User: The target is the bacterial ribonuclease VapC: MGRRGCRRLCQPSSRGLGLSRIFWDTNLFIYLFEGLGDEAERVVALRRRMIERRDQLLTSTLTLGELLVKPLDAGRTDLARRYTQAMETAAAILSFDRAAALAFAEIRRDRSIRPPDAIQLACAAAAGTDLFLTNDRRLARKHIRGIQFIQSLHEAVL

The starting design is a 94-residue minibinder: MSEDEKKAKKYIKEMRELIEKEIKEALEELKKNPDADVEEIKDILFAVLNIAWFIVQFTMAQEGLEKYFEDLDEEKEKLKKKIKKAVKELRKMS

Here is the predicted structure of the unmutated complex.
């Protein structure tokens, strides 16, 4: 902030405009990998837009675990490995660490936020997140320290 | 053909070969185990396709191959049709 001219002379590159940190909760990945219909098409389009903008995809170890339940239940360890590879290749996978645990305790003071959602929000908040995307419209009305915006999939504009 | 086009075609071809292999294995699995759940097999085939597409899309983006995304998506749609046709055959076998 101390260099007034730099901000006006330093025009953002396409990378600078598109370097948002965008957290996806579990359901967005389910739509992307397993879904059909309008929600899946919307998530595919959103992903295409994020790639064009060079946005960073964030998620949590909880999301990874939830995605692995179905393939492991089907005895498909090969599919579970494919899920893991995809997530580790294209996303920053955030741990529920000490900072997230402290954020979780604060978030859970609002008891309308269920524990799995609070874990996701806590991971995103502790990491510093520009946009948290969810399919739950009730979460989209919340304000969480460390997350600039929370939007539902229906309302997201990229 | 440019080097970029060759790379893009190679990634897309690898995705196609993976899905064709998975379809073949699903047909063989049903022959060996007629009690297998065809709807579960269908869901797995689509998931493998979508996962492979996601990885290839990201890889192509990292290598500056975005101009070939339409070719990638076109192949994905062709493979969706192949999976649907295979599932019809699996349902007849079960």
């Amino acid at each position: 902030m101390g260099r007034r001219g730099c901000r006006r002379l330093c025009q953002p590159s396409s990378r600078g405009l598109g370097l948002s940190r965008i957290f996806w909760d579990t359901n967005l990945f389910i739509y992307l990998f397993e879904g059909l219909g309008d929600e899946a098409e919307r998530v595919v389009a959103l992903r295409r837009r994020m790639i064009e903008r060079r946005d960073q995809l964030l998620t949590s170890t909880l999301t990874l675990g939830e995605l692995l339940v179905k393939p492991l239940d089907a005895g498909r360890t090969d599919l579970a490995r494919r899920y893991t590879q995809a997530m580790e290749t294209a996303a920053a996978i955030l741990s529920f660490d000490r900072a997230a645990a402290l954020a979780f305790a604060e978030i859970r003071r609002d008891r309308s936020i269920r524990p799995p959602d609070a874990i996701q929000l806590a991971c995103a908040a502790a990491a510093g997140t520009d946009l948290f995307l969810t399919n739950d419209r009730r979460l989209a009305r919340k304000h969480i320290r460390g997350i600039q915006f929370i939007q539902s999939l229906h309302e997201a504009v990229l | 053909m440019s080097e970029d086009e060759k790379k893009a075609k190679k990634y897309i071809k690898e995705m196609r070969e993976l899905i064709e292999k998975e379809i073949k294995e699903a047909l063989e699995e049903l022959k060996k185990n007629p009690d297998a759940d065809v709807e579960e097999i269908k869901d797995i085939l689509f998931a493998v396709l979508n996962i492979a597409w996601f990885i290839v899309q990201f890889t192509m983006a990292q290598e500056g191959l975005e101009k070939y995304f339409e070719d990638l998506d076109e192949e994905k749609e062709k493979l969706k049709k192949k999976i649907k046709k295979a599932v019809k055959e699996l349902r007849k076998m079960s």

Where does it sit?

Model: Mainly through helix 2, it covers a largely helical target surface, where hydrophobic Leu32, Phe33, Ala86 and Ala90 lie among arginines 47, 48, 76 and 82. All structures and binding effects here are computed, not measured.

User: Call the best design so far the template. What about Ile44 to Gln with Asn50 to Ile?

Model: On helix 2, Ile44 touches target Arg76 and Leu79, while Asn50 hydrogen-bonds to target Phe33's backbone. Predicted affinity falls sharply. Gln44 hydrogen-bonds to Arg76, Ile50 rests against target Leu32 and Phe33, and the binder shifts. Losing the backbone bond may contribute, but this candidate cannot separate the edits.

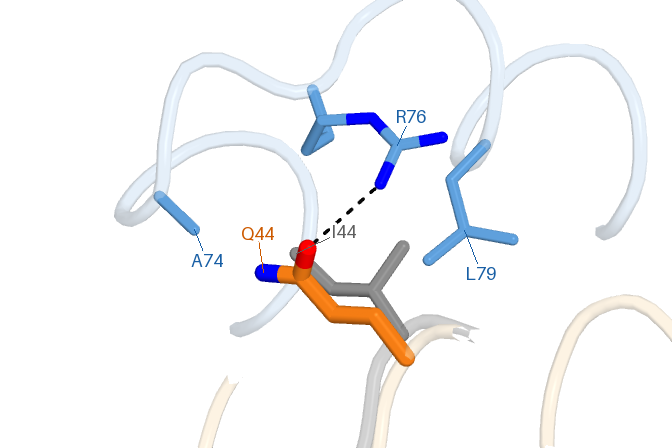
Ile44 to Gln near target Ala74, Arg76 and Leu79, with the old side chain gray, the new orange and target residues blue. Dashes in these pictures mark polar contacts in a single prediction; some don't hold up in repeat predictions, and the text doesn't count them.

User: And Asn50 to Ser alone?

Model: Asn50 both bonds to and lies against target Phe33. This candidate is predicted to bind far worse. Serine keeps both interactions, so the contacts leave the loss unexplained; asparagine's particular reach may matter.

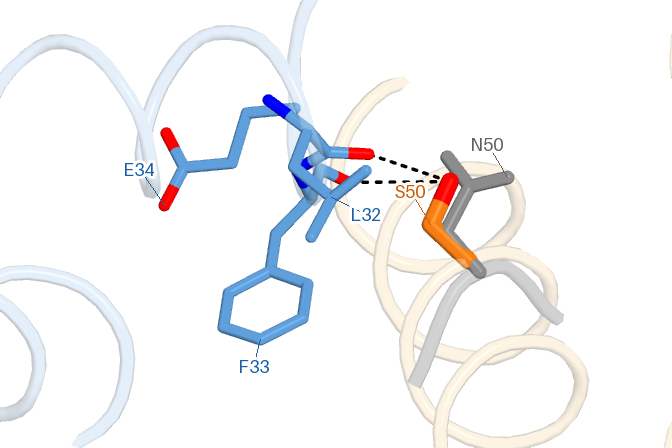
Asn50 to Ser beside target Leu32, Phe33 and Glu34.

User: What does binder Ile51 to Val do?

Model: This helix 2 residue nestles against target Phe33, Arg82 and Tyr83. Predicted affinity rises, and Val51 enters the template. It keeps those partners, although binder Glu22 and Val48 lose contacts with Arg82. The smaller side chain may fit more comfortably.

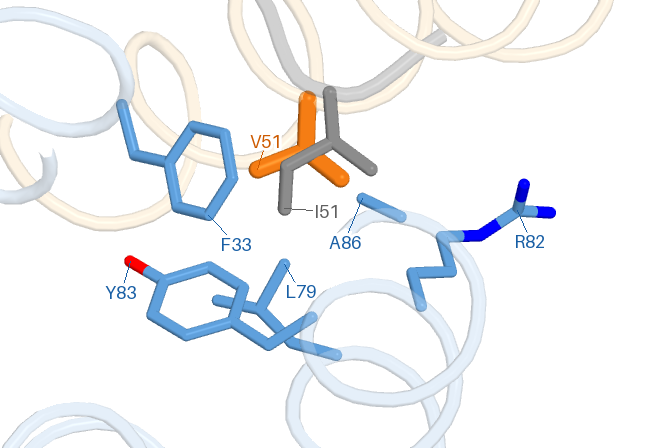
Binder Ile51 to Val among target Phe33, Arg82 and Tyr83.

User: Glu74 to Lys?

Model: Glu74, on helix 3, has no lasting target contact. Predicted affinity holds level, so the template stays. Lysine finds no partner either, probably making the charge unimportant.

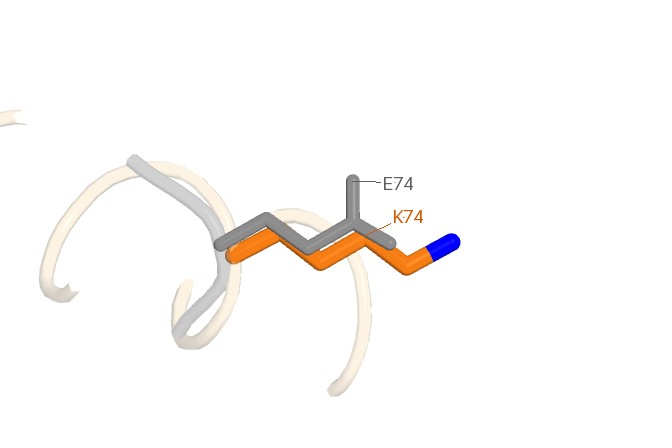
Glu74 to Lys, with no target residue close enough to draw.

User: How about Trp53 to Asn with Ile55 to Asp?

Model: On helix 2, Trp53 covers target Val44, and Ile55 meets target Gln85 and Ala86. The pair is predicted to bind worse. Neither replacement holds a contact, suggesting a cost from lost hydrophobic packing at one or both positions.

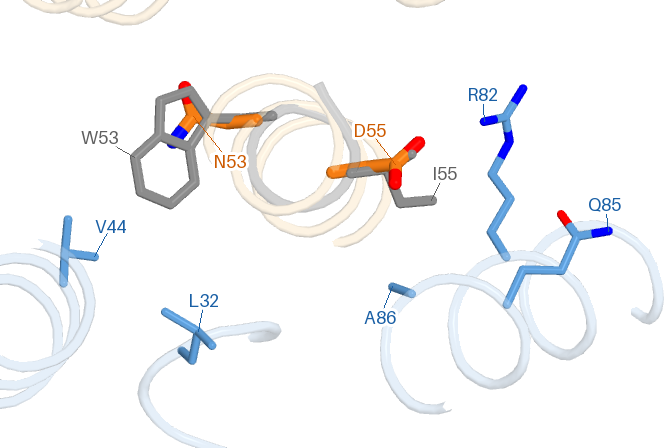
Trp53 to Asn and Ile55 to Asp near target Val44, Gln85 and Ala86.

User: Met1 to Gly with Ala47 to Ser?

Model: Met1, at the chain's tip, has no stable partner; Ala47, on helix 2, grazes target Phe33, Leu79 and Tyr83. Predicted affinity hardly moves. Gly1 stays free, and Ser47 adds only a faint touch on target Glu34, apparently too little to matter.

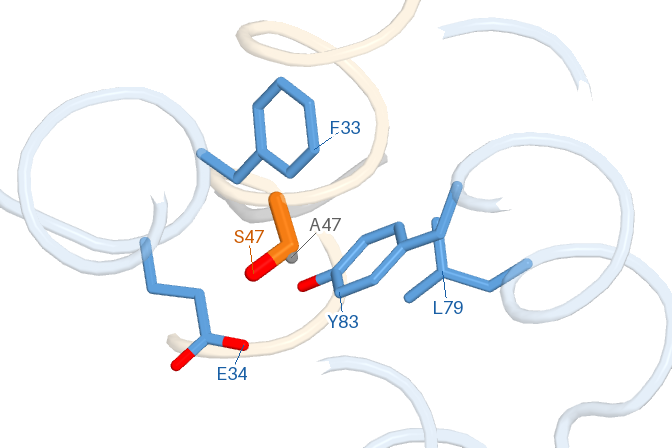
Ala47 to Ser near target Phe33, Glu34, Leu79 and Tyr83.

User: Phe46 to Ile?

Model: Phe46, on helix 2, leans on Leu36 in a target loop. The candidate is predicted to bind about as well. Isoleucine keeps that contact, and binder Ala47 settles against target Tyr83, so the ring seems dispensable.

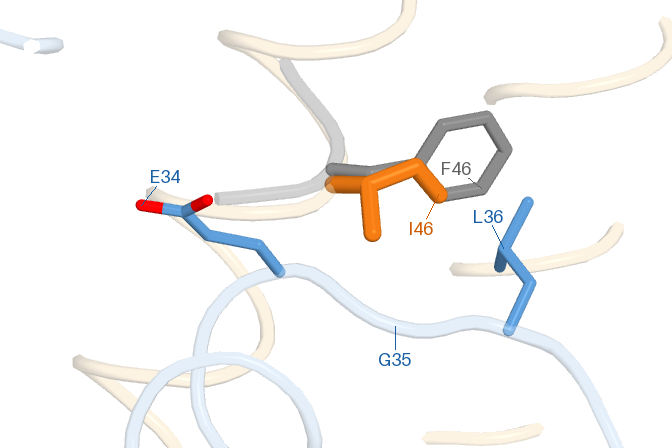
Phe46 to Ile beside target Glu34, Gly35 and Leu36.

User: What happens with Leu18 to Ala?

Model: Leu18 reaches from helix 1 to target Arg82. Predicted affinity falls. Alanine loses that contact, although binder Glu22 regains its Arg82 salt bridge. Leucine's length probably lets it cover the nonpolar stem of the arginine.

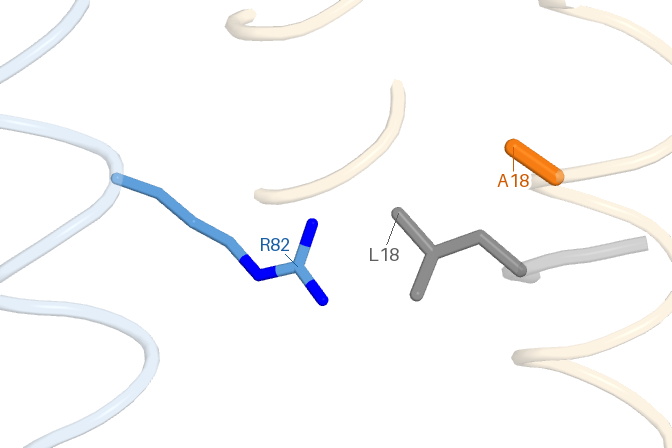
Leu18 to Ala beside target Arg82.

User: Lys80 to Gln?

Model: Lys80, on helix 3, just brushes target Leu36. There is little change in predicted affinity. Glutamine gives up that touch, which presumably contributes little.

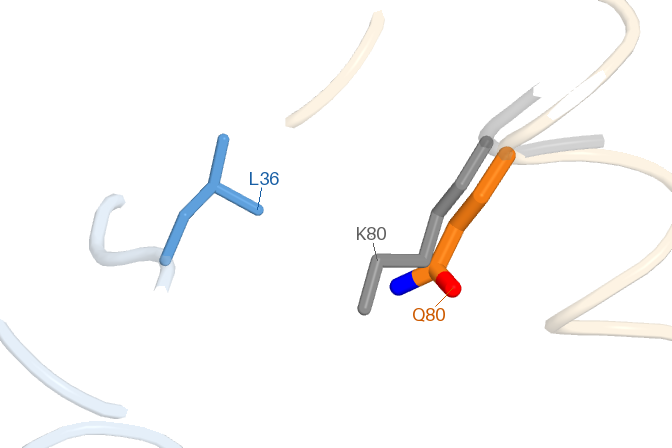
Lys80 to Gln near target Leu36.

User: What about Glu22 to His with Gln57 to Glu?

Model: Glu22, on helix 1, pairs with target Arg76 but sits near the like-charged target Asp78. Gln57, on helix 2, contacts target Ile51. This candidate is predicted to bind better, and both edits join the template. Glu57 keeps its contact and adds a salt bridge to target Arg48. His22 skims target Asp78 and Arg82, while binder Glu29 and Glu40 pair with Arg76. New bridges, reduced repulsion or both could be responsible.

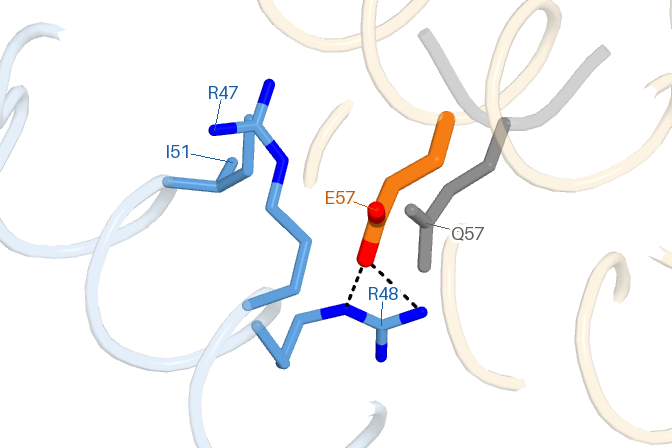
Gln57 to Glu near target Arg47, Arg48 and Ile51.

User: And Glu57 back to Gln, keeping His22?

Model: Glu57 engages target Arg48 and Ile51. With the reversal, predicted affinity falls. Glutamine only grazes those two and target Arg47. Since the side chains are similar in size, the negative charge likely matters, and Glu57 stays.

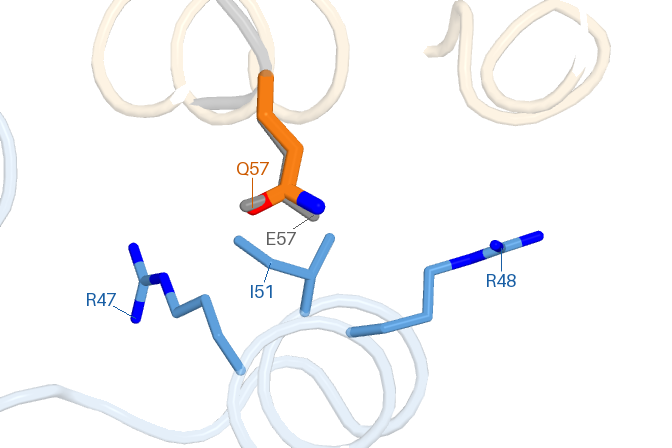
Glu57 to Gln near target Arg47, Arg48 and Ile51.

User: Phe58 to Glu?

Model: Phe58, on helix 2, lies against target Thr89 and Ala90. Predicted affinity rises, making this the template. Glu58 keeps the Ala90 contact and forms a salt bridge with target Arg47. Binder Asn50 and Gln62 gain hydrogen bonds to the target backbone at Gly35 and Thr89, respectively. These gains seem to outweigh losing binder Glu40's bridge and some packing by binder Phe54.

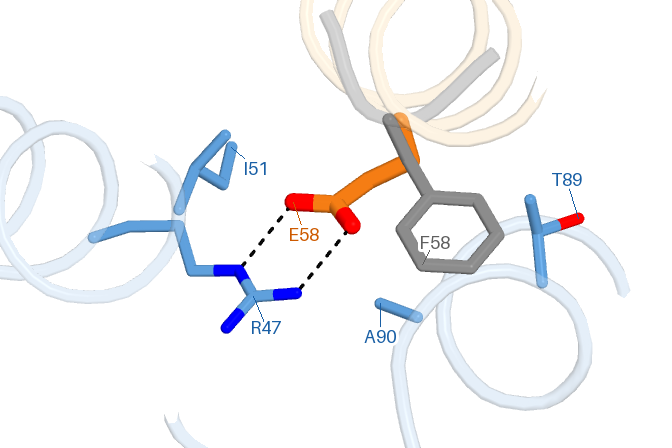
Phe58 to Glu near target Arg47, Thr89 and Ala90.

User: Glu40 to Lys with Ala47 to Ile?

Model: Both make glancing contacts from helix 2, Glu40 with target Ala74 and Ala47 with target Phe33, Leu79 and Tyr83. Predicted affinity is essentially unchanged, so the template stands. Lys40 has no partner, while Ile47 presses against target Glu34, Leu79 and Tyr83. Contacts lost by binder Ile44, Phe46 and Asn50 may offset that packing.

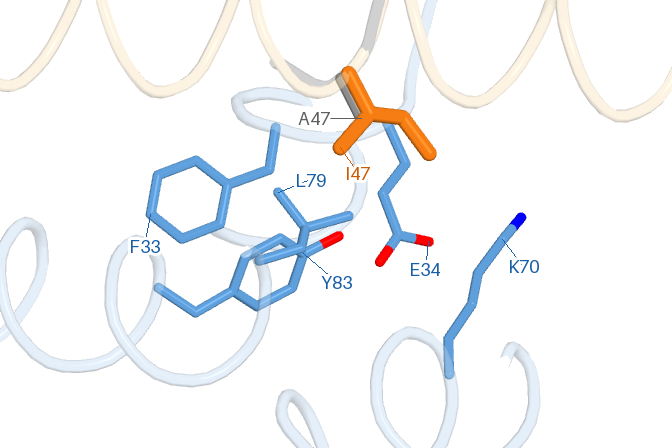
Ala47 to Ile among target Glu34, Leu79 and Tyr83.

User: How does Glu58 to Met fare?

Model: Glu58 bridges to target Arg47 and touches target Ala90. The methionine candidate is predicted to bind worse. It contacts target Ala86, Thr89 and Ala90, but the bridge and binder Gln62's backbone bond disappear. Phenylalanine also trails glutamate, suggesting that charge pairing is worth more here than hydrophobic coverage.

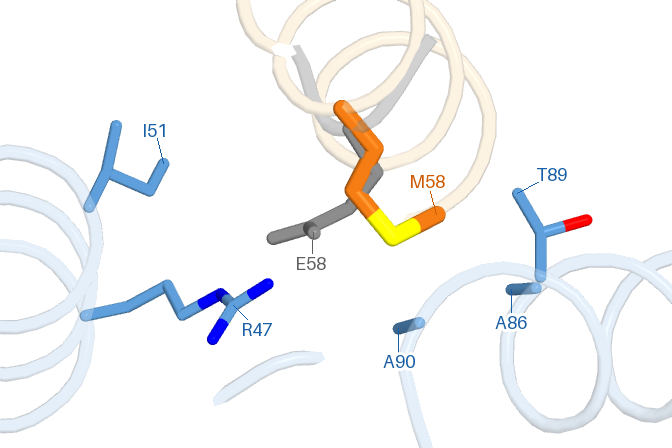
Glu58 to Met near target Arg47, Ala86, Thr89 and Ala90.

User: Thr59 to Gln?

Model: Thr59, on helix 2, lightly touches target Thr89. Predicted affinity stays much the same. Glutamine also brushes target Gln85, but both contacts seem too marginal to help.

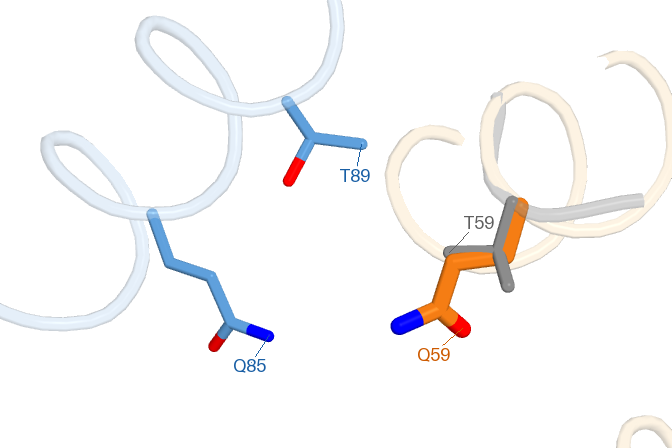
Thr59 to Gln beside target Gln85 and Thr89.

User: Phe54 to Trp with Ala61 to Thr?

Model: On helix 2, Phe54 sits among target Leu32, Phe33, Ala86 and Ala90, and Ala61 meets target Ile51. Predicted affinity falls steeply. Trp54 additionally reaches target Phe29, but Thr61 loses its partner, and binder Phe46, Asn50 and Trp53 lose contacts too. Extra bulk may disturb the helix's seating, though neither edit can be singled out.

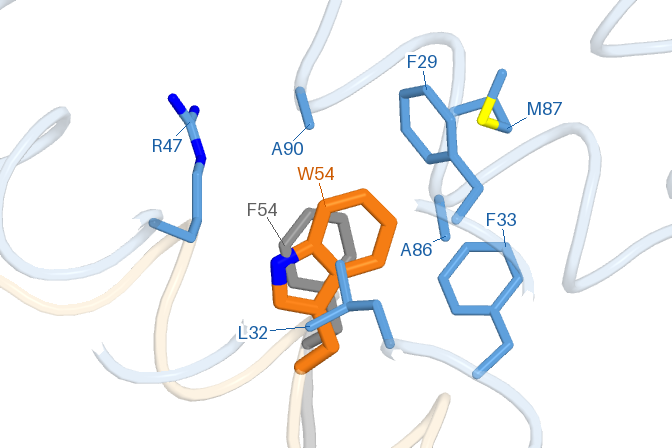
Phe54 to Trp among target Phe29, Leu32, Phe33, Ala86 and Ala90.

User: Ile44 to Asp with Ile55 to Leu?

Model: Ile44 rests on target Arg76, and Ile55 on target Gln85 and Ala86. The candidate is predicted to bind about equally well. Asp44 forms a salt bridge with Arg76, while Leu55 keeps both partners and adds target Thr89. Each may be an adequate substitute, or their effects may cancel.

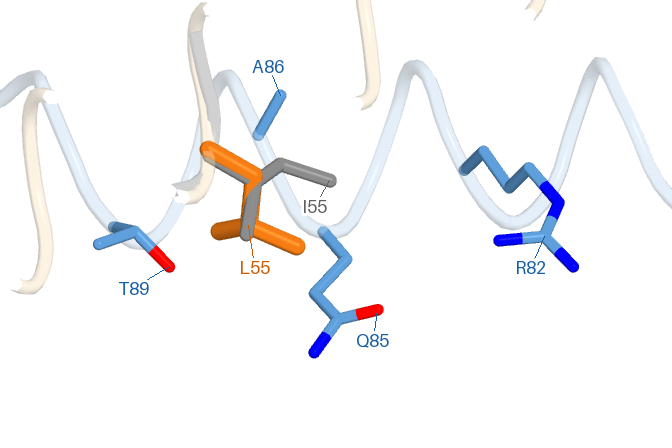
Ile55 to Leu near target Gln85, Ala86 and Thr89.

User: Asp73 to Ser?

Model: Asp73, on helix 3, forms a salt bridge with target Arg48. Predicted affinity remains steady. Serine hydrogen-bonds to that arginine instead, which may suffice while binder Glu57 supplies a negative charge.

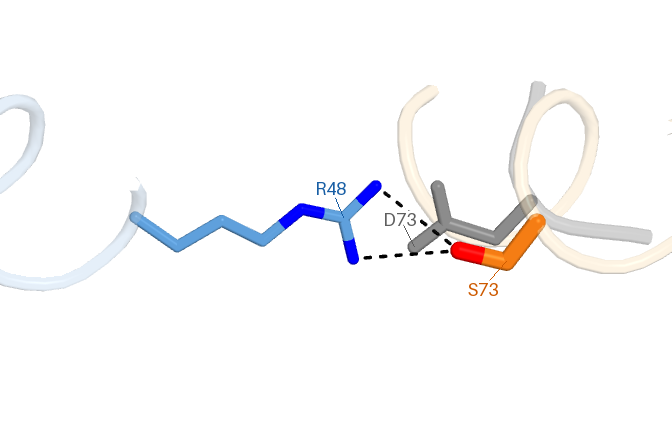
Asp73 to Ser beside target Arg48.

User: Which candidate is best overall?

Model: The template carrying Ile51 to Val, Glu22 to His, Gln57 to Glu and Phe58 to Glu, which is predicted to bind far better than the start.

Its sequence is: MSEDEKKAKKYIKEMRELIEKHIKEALEELKKNPDADVEEIKDILFAVLNVAWFIVEETMAQEGLEKYFEDLDEEKEKLKKKIKKAVKELRKMS

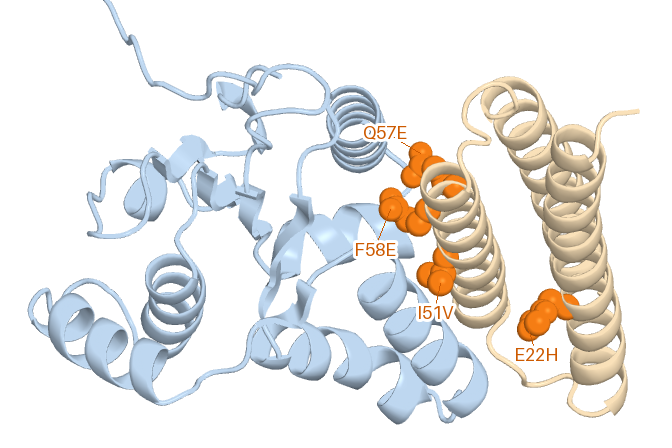
The final complex, with the target pale blue, the binder pale orange and side chains that differ from the start as orange spheres.

User: What does this target want from a binder?

Model: The predictions favor a hydrophobic helix face with acidic residues beside it. On the binder, that means compact Val51 against target Phe33, Arg82 and Tyr83, Asn50 bonding to the target backbone, and Leu18 reaching target Arg82. Glutamates at binder positions 57 and 58 pair with target Arg48 and Arg47, respectively. Binder Trp53, Phe54, Ile55 and Ala61 supply further packing, though the evidence for them comes only from paired edits.

The predictions disfavor serine at binder position 50, alanine at 18 and the uncharged alternatives tried at 57 and 58. They also argue against combining Gln44 with Ile50, making both 53 and 55 polar, or enlarging 54 and 61 together. Peripheral binder positions such as 59, 74 and 80 appear tolerant, with no predicted gain from the edits tried.